The target is the preprotein translocase subunit SecB from Thermoanaerobacteraceae.

Target sequence: MEDNYKEMIKNIELVNIYLSKLNCIRTSDHKKLLQGINVNFNHNFELGELRGDNFDCKASFNVKGVKEDIEILEINAEFIATYHLENASNIDKELIDKFVKINLPLNVWPYGRELISSMTVRMGLPPLILSTYKIV

Starting nanobody, numbered sequentially along the chain: QVQLQESGGGLVQAGGSLRLSCAASAANFEDYAVGWYRQAPGKERAAAAAAYKDGTIYAADSVKGRFTISRDNAKNTVYLQMNSLKPEDTAVYYCAASLGSDNYRFYWGQGTQVTVSS

Predicted complex (target, then binder):
Amino acid sequence: MEDNYKEMIKNIELVNIYLSKLNCIRTSDHKKLLQGINVNFNHNFELGELRGDNFDCKASFNVKGVKEDIEILEINAEFIATYHLENASNIDKELIDKFVKINLPLNVWPYGRELISSMTVRMGLPPLILSTYKIV
Amino acid sequence: QVQLQESGGGLVQAGGSLRLSCAASAANFEDYAVGWYRQAPGKERAAAAAAYKDGTIYAADSVKGRFTISRDNAKNTVYLQMNSLKPEDTAVYYCAASLGSDNYRFYWGQGTQVTVSS
């Protein structure tokens, strides 16, 4: 890891995470919910707006289950994570893009895990536990 | 396979208490998230309380402070302590277990009736 990157992350502070979008759909066909479901999980992490001393990141989580060509479960969630970094607008974009790829997931993944688990329970299903985030 | 059997339901007067038990036949029961769900007459099945492997607890707003979920991993058993029962708590109560890794697997019990009279 480059020394410039290490110096940047020493000065970055996570100041807020909030849920900006949530969509949850569940089938009303109870028979399709009597057994476990194979689901596809997707995520996306990207840079948002840079504003003087702050920058935003977007973290999207998507869970989708289909049985017999019918959508039976979907959860879409977007979090906004706001970071403070003095003069963020002047920082090398390559360094911020690396942060979004490597460090951002470490901060936001627990929020996506908790939300998906709690939403499945509120949707009348046993908890869906998202796998841990892995850096490879 | 996981099989779940509920017990402890019955008739109780409003303000009373009941304790539901759920016996699980599962290898590695401690790895499962477990919960209690209920279906009132004419309603959808909804969560009442859930317990996670790490000890985290969920409870629906309608039962917070009145219902307590607990688990005994040595006995493969989940409990629901229900206090200050109200007529609107009348429902069939289902035990559930889920294992969330790469595949979302979950299992239901057969249900136990709880009836709260005024």
């Amino acid at each position: 890891m480059e020394d410039n990157y290490k110096e940047m992350i020493k000065n970055i502070e996570l100041v807020n995470i909030y849920l900006s979008k949530l969509n949850c759909i569940r089938t009303s066909d109870h028979k399709k919910l009597l057994q476990g479901i194979n689901v596809n999980f997707n995520h996306n992490f990207e840079l948002g707006e840079l504003r003087g001393d702050n920058f935003d990141c977007k973290a999207s989580f998507n869970v989708k289950g289909v049985k017999e060509d019918i959508e039976i479960l979907e959860i879409n969630a977007e979090f906004i994570a706001t970071y403070h970094l003095e003069n963020a607008s002047n920082i090398d974009k390559e360094l911020i893009d690396k942060f979004v790829k490597i460090n951002l997931p470490l901060n936001v993944w627990p929020y996506g895990r908790e939300l998906i688990s709690s939403m499945t329970v509120r949707m009348g299903l046993p908890p869906l536990i998202l796998s841990t985030y892995k850096i490879v | 396979q996981v099989q779940l059997q509920e017990s402890g339901g019955g008739l109780v007067q409003a303000g009373g208490s009941l304790r539901l038990s759920c016996a699980a036949s599962a290898a590695n029961f401690e790895d499962y998230a477990v919960g209690w769900y209920r279906q009132a007459p004419g309603k959808e099945r909804a969560a009442a309380a859930a317990a996670y492997k790490d000890g985290t607890i969920y409870a629906a707003d309608s039962v917070k402070g009145r219902f307590t979920i607990s688990r005994d991993n040595a006995k493969n058993t989940v409990y629901l302590q229900m206090n200050s029962l109200k007529p609107e708590d009348t429902a069939v109560y289902y035990c559930a277990a889920s294992l969330g890794s790469d595949n979302y697997r979950f299992y239901w019990g057969q249900g136990t009736q709880v009836t709260v009279s005024s």

All structures and binding outcomes here are computed predictions, and none has been checked by experiment.

The first mutant combines Tyr58Phe in the binder's CDR2 with Ala96Leu in CDR3. Tyr58 lies against Val121 and Arg122 on a target helix, and Ala96 grazes the target's Pro126. The mutant ranks worse than the starting design and has no reliable pose. Leucine may crowd Pro126, but the two swaps cannot be separated.

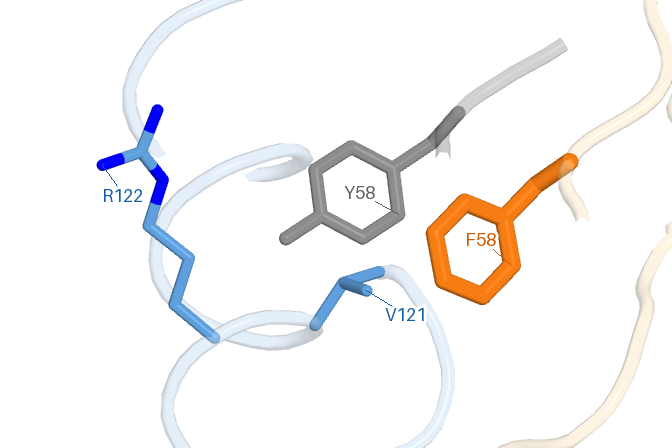
Tyr58Phe beside Val121 and Arg122, with the old side chain gray, the new one orange and the target's residues blue. Here and below, any dashes link polar atoms that lie close in one sampled model; the discussion ignores those that don't recur across predictions.

Tyr58Asp alone replaces the ring on that helix with a short acid. The mutant ranks about the same, so the starting design stays. Asp58 makes no lasting contact, while Ala96 settles against the target's Pro126. The ring at 58 appears dispensable.

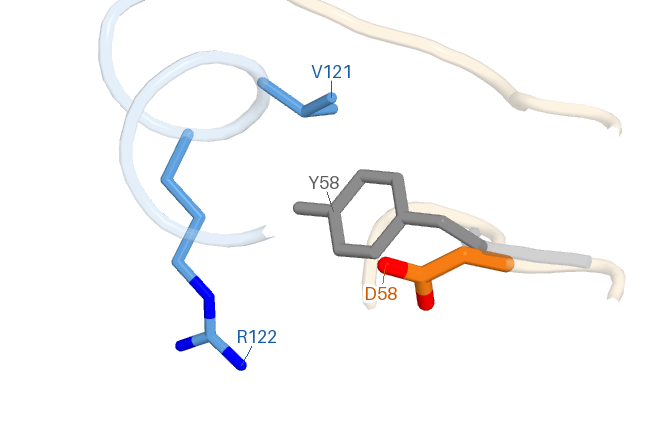
Tyr58Asp near the target's Val121 and Arg122.

Next come Tyr52Gly in CDR2 and Ser98Arg in CDR3. Tyr52 rests on the target's Pro127, while Ser98 touches Pro126 and hydrogen-bonds to the Pro127 backbone. Predicted affinity is far lower, and the pose is uncertain. Glycine removes a contact surface, and arginine may be too long to fit against this target loop.

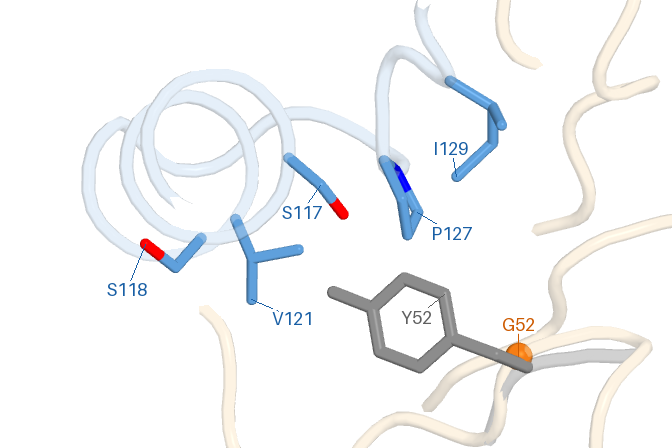
Tyr52Gly, overlaid on the earlier design's pose, with the target's Val121, Pro127 and Ile129.

Tyr104Phe and Phe106Ser both alter CDR3. Tyr104 pairs backbone to backbone with the target's Ile37, hydrogen-bonds to the Pro126 backbone, and nestles among Ile37, Val39, Leu73 and Pro126 to Leu128. Phe106 covers the target's Leu33, Gln35, Gly36 and Pro126. This mutant is predicted to bind far more weakly, with no dependable placement. Losing the hydroxyl at 104, the ring at 106, or both could be responsible.

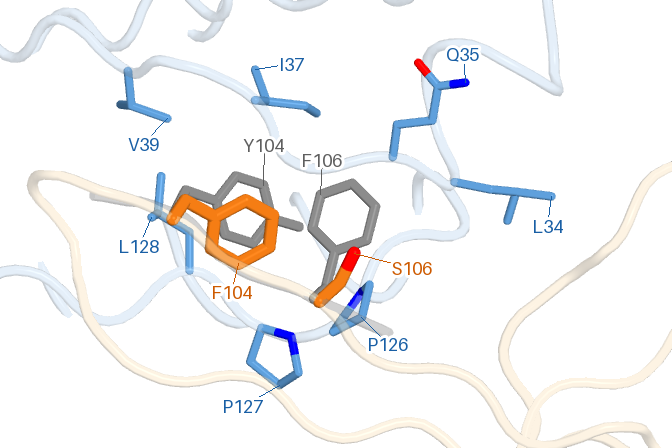
Tyr104Phe and Phe106Ser with the target's Gln35, Ile37, Val39 and Pro126.

Another CDR3 mutant pairs Asp102Glu, at a residue that only brushes the target's Val39, with Tyr104Ile, at the ring between Ile37 and Pro126. It underperforms badly in silico, and its pose is unresolved. Isoleucine probably cannot fill the tyrosine's space, though the glutamate may also contribute.

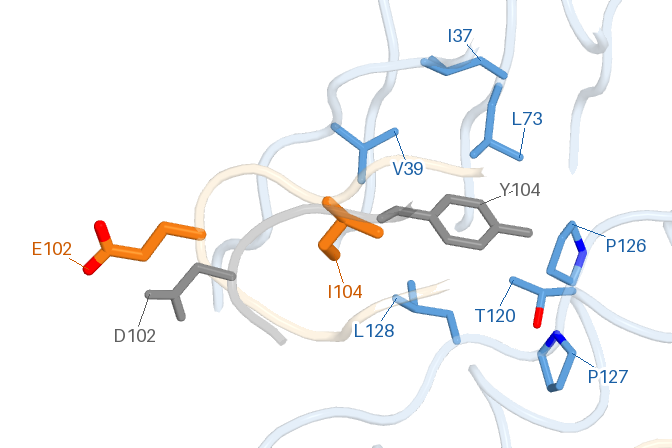
Tyr104Ile and Asp102Glu with the target's Ile37, Val39, Pro126 and Leu128.

Tyr58Asp returns, now with Ser101Phe in CDR3. Tyr58 contacts the target's Val121 and Arg122, and Ser101 only skims Ile129 and Ser131. The mutant is predicted to bind far more tightly and becomes the best design so far, carrying both swaps forward.

Phe101 reaches the target's Val39, Phe41, Leu128, Ile129 and Leu130, a hydrophobic patch where a strand meets a loop. Asp58 just grazes Val121, Ala96 rests on Pro126, and Tyr104 loses touch with Pro127. Since Tyr58Asp alone is neutral, the gain most likely comes from the new ring burying nonpolar surface that serine leaves uncovered.

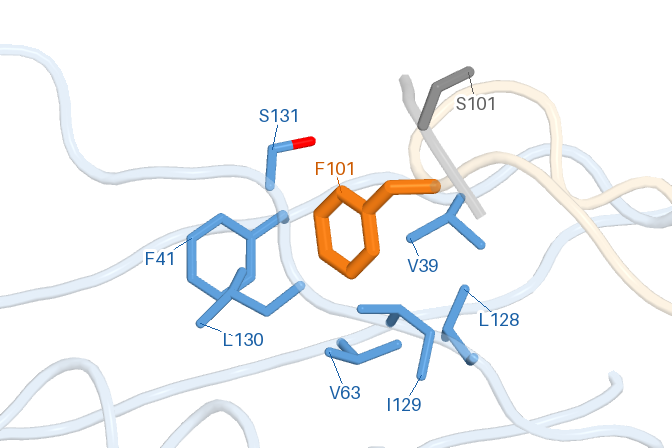
Ser101Phe among the target's Val39, Phe41, Leu128, Ile129 and Leu130.

From this design, Asp58Tyr restores the ring near the target's Val121, and Phe101Thr changes the residue in the hydrophobic patch. The mutant ranks far worse and yields no trustworthy pose. Because tyrosine and aspartate at 58 ranked alike earlier, the small, polar threonine is the likelier cause.

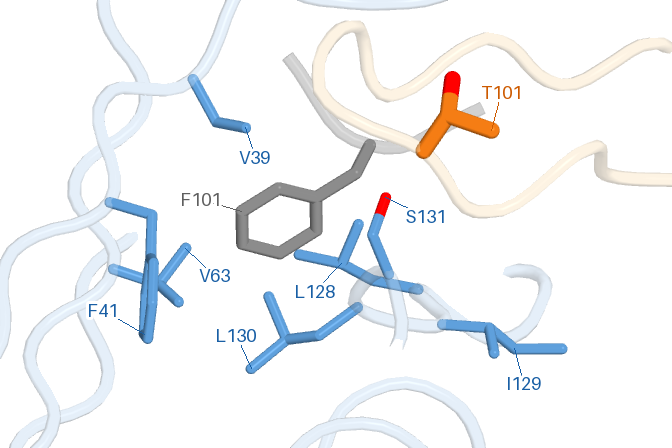
Phe101Thr with the target's Val39, Phe41, Leu128 and Leu130.

Phe101Thr is then paired with Ser98Thr, changing both the ring in the patch and the serine bonded to the target's Pro127 backbone. Predicted affinity drops steeply, and the binder's position is uncertain. Threonine keeps a hydroxyl at 98, but at 101 it probably leaves the patch underfilled.

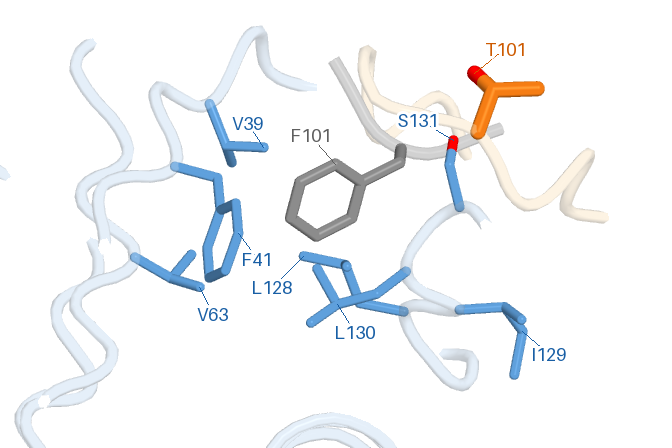
Phe101Thr facing the target's Val39, Phe41, Val63 and Leu130.

Ser98Leu and Phe101Ile put aliphatic side chains at the same two sites, beside the target's Pro126 and Phe41 respectively. The mutant is predicted to bind much worse and has no settled pose. Leucine lacks the serine's hydrogen-bonding hydroxyl, and isoleucine lacks the ring's reach, so either could matter.

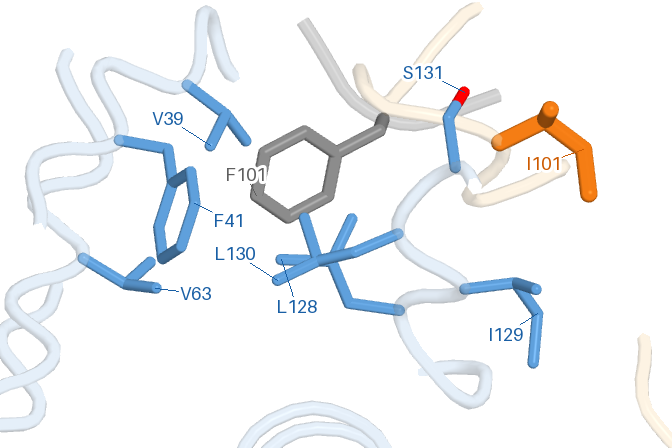
Phe101Ile with the target's Val39, Phe41, Leu128 and Leu130.

Tyr104Met alone replaces the ring that contacts the target's Ile37, Val39, Pro126 and Leu128. It ranks far below the best design so far, with no reliable pose. Methionine is hydrophobic but flexible, so this site probably needs the tyrosine's flat shape, its hydroxyl, or both.

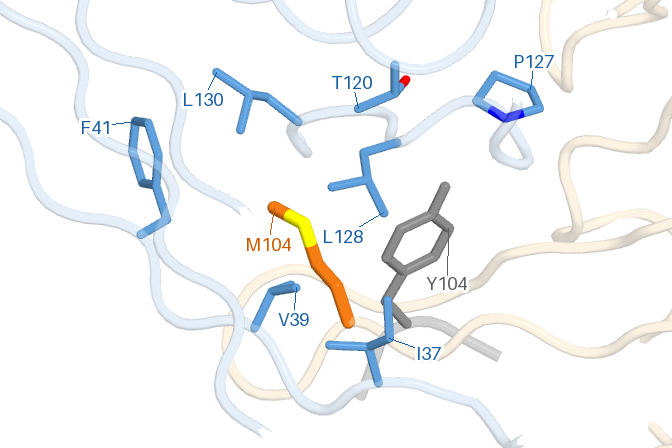
Tyr104Met with the target's Ile37, Val39, Pro127 and Leu128.

Tyr104Leu and Phe106Leu replace neighboring rings that both touch the target's Ile37 and Pro126. The mutant underperforms by a wide margin in silico and cannot be placed with confidence. Branched leucines may cover this surface less well than flat rings do.

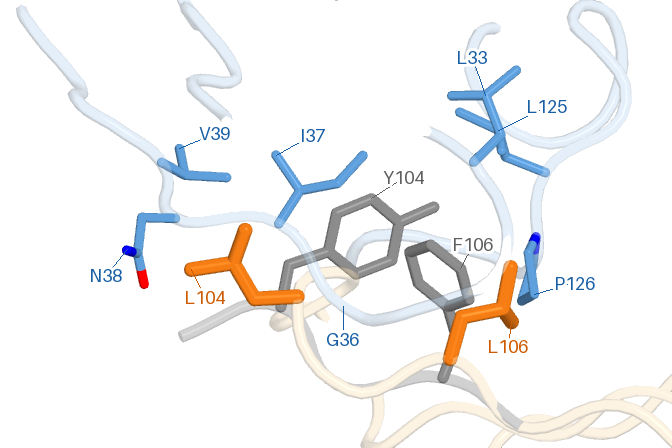
Tyr104Leu and Phe106Leu, overlaid on the earlier design's pose, with the target's Leu33, Ile37, Val39 and Pro126.

Phe101Pro changes only the ring lying against the target's Val39, Phe41 and Leu128 to Leu130. Binding is predicted to be far weaker, and the pose is unclear. Proline likely falls short of the patch and may also distort the CDR3 backbone.

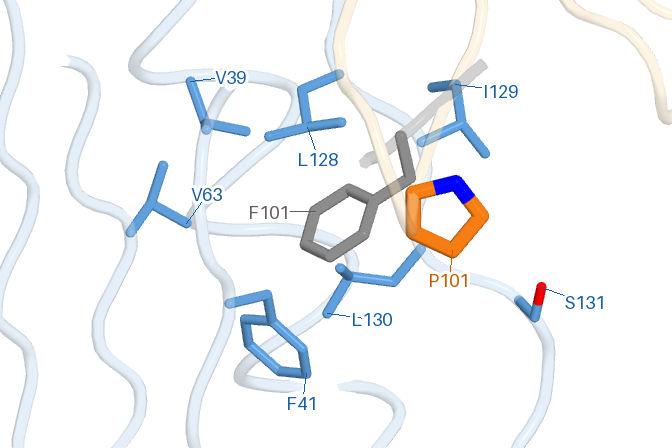
Phe101Pro with the target's Val39, Phe41, Leu128 and Leu130.

Tyr52Gln alters a CDR2 residue that now contacts the target's Pro127 and Ile129. The mutant outperforms the best design so far in silico and takes its place. Gln52 keeps only the Ile129 contact, but the binder's Ala33 also reaches Ile129, and its Ile57 meets Ser117 and Ser118 on the target helix. The slimmer side chain may let its neighbors sit closer to the target.

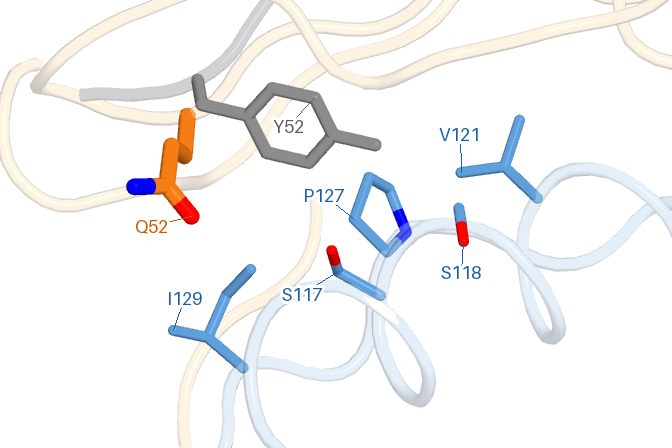
Tyr52Gln with the target's Ser117, Ser118, Pro127 and Ile129.

With Gln52 in place, Tyr104Leu is combined with Phe106Ile. Tyr104 still bonds to the target's Ile37 and Pro126, and Phe106 spans Leu33 to Ile37 as well as Pro126. Predicted affinity is much lower, with no dependable pose. Aliphatic side chains again seem poor substitutes here, though the share owed to 106 is unknown.

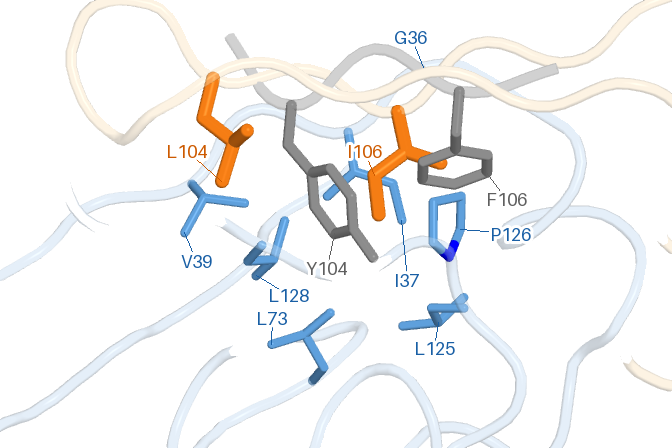
Tyr104Leu and Phe106Ile with the target's Gly36, Ile37, Val39 and Pro126.

The next mutant carries Gly55Arg in CDR2 and Asp102Phe in CDR3. Gly55 has no persistent target contact, and Asp102 forms a backbone hydrogen bond with the target's Val39. The mutant is predicted to bind better, and both swaps join the best design so far.

Arg55 stays clear of the target, and Phe102 keeps the same backbone bond. Phe101 gains the target's Val63 and loses Ile129, while the binder's Trp108 loses Leu34. These contacts do not clearly explain the gain, and neither swap can be credited alone.

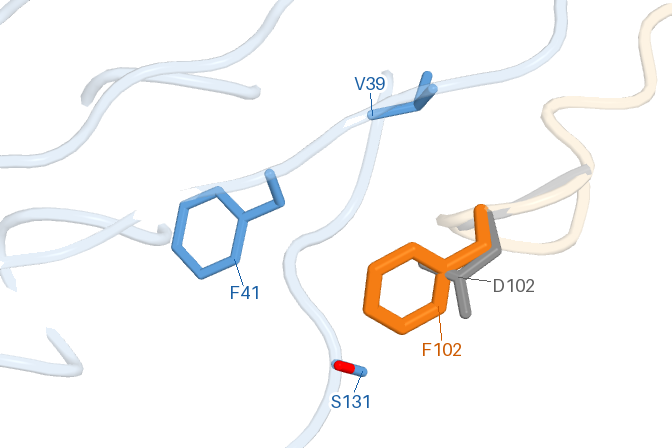
Asp102Phe near the target's Val39, Phe41 and Ser131.

Asp58Asn and Tyr104Leu follow. Asp58 now forms a salt bridge with the target's Arg122, and Tyr104 retains its place between Ile37 and Pro126. The mutant ranks far worse, and its pose is uncertain. Asparagine gives up the charge, but the missing tyrosine is the stronger suspect, since every mutant lacking it has fared poorly.

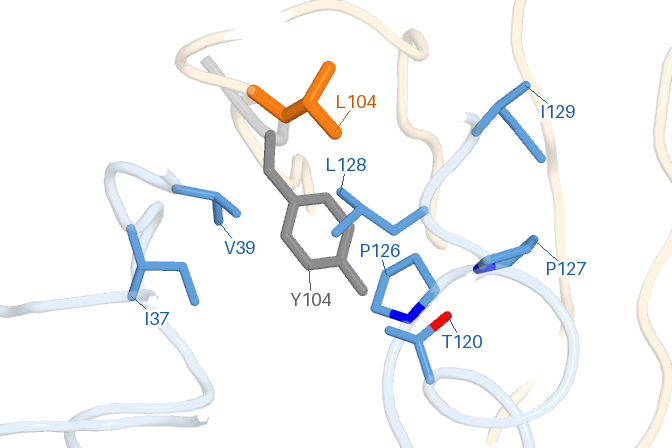
Tyr104Leu with the target's Ile37, Val39, Pro126 and Leu128.

Phe101Tyr adds a hydroxyl to the ring surrounded by the target's Val39, Phe41, Val63, Leu128 and Leu130. The mutant is predicted to bind far more weakly and is not kept. Tyr101 still touches Phe41, Leu128 and Leu130 but loses Val39 and Val63. The hydroxyl probably makes the ring too long or too polar for the valine side of the patch.

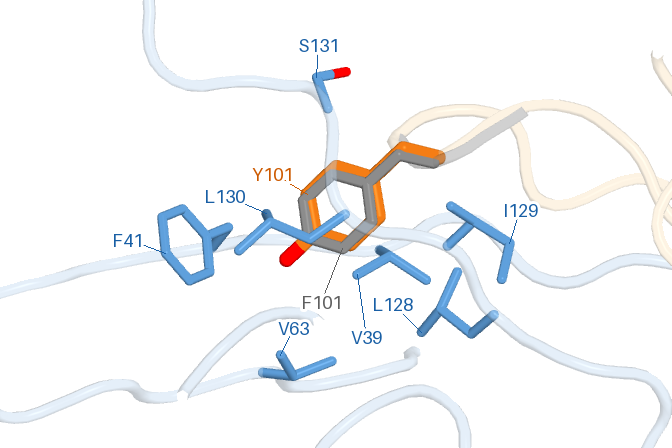
Phe101Tyr with the target's Val39, Phe41, Val63, Leu128 and Leu130.

The best design overall carries Tyr52Gln, Gly55Arg, Tyr58Asp, Ser101Phe and Asp102Phe. It ranks far better than the start, and its interface is modelled with confidence.

Final sequence: QVQLQESGGGLVQAGGSLRLSCAASAANFEDYAVGWYRQAPGKERAAAAAAQKDRTIDAADSVKGRFTISRDNAKNTVYLQMNSLKPEDTAVYYCAASLGFFNYRFYWGQGTQVTVSS

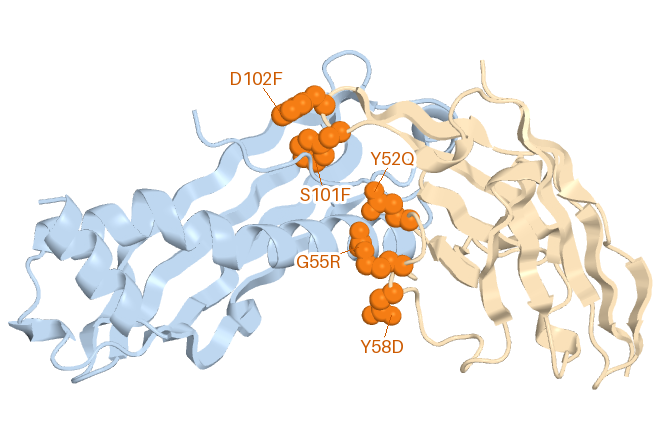
The whole final complex, with the target pale blue, the binder pale orange and the side chains that differ from the start as orange spheres.

Against this target, the predictions favor an interface led by aromatic residues in CDR3. Binder position 101 does best with phenylalanine, filling the hydrophobic patch of the target's Val39, Phe41, Val63, Leu128 and Leu130. Position 104 favors tyrosine against the target's Ile37 and Pro126, and the backbones of 102 and 104 pair with the target strand at Val39 and Ile37. Phe106 and the small, hydrogen-bonding Ser98 are worth keeping, although neither was changed alone.

In CDR2, the predictions prefer glutamine to tyrosine at 52. Aspartate at 58 can pair with the target's Arg122, without a demonstrated benefit of its own. The unchanged framework adds Tyr37 against the target's Leu125, Glu44 paired with Arg26, and Trp108 against Pro126. The predictions argue against smaller or hydroxyl-bearing side chains at 101, aliphatic ones at 104 and, less certainly, added bulk at 96 or 98.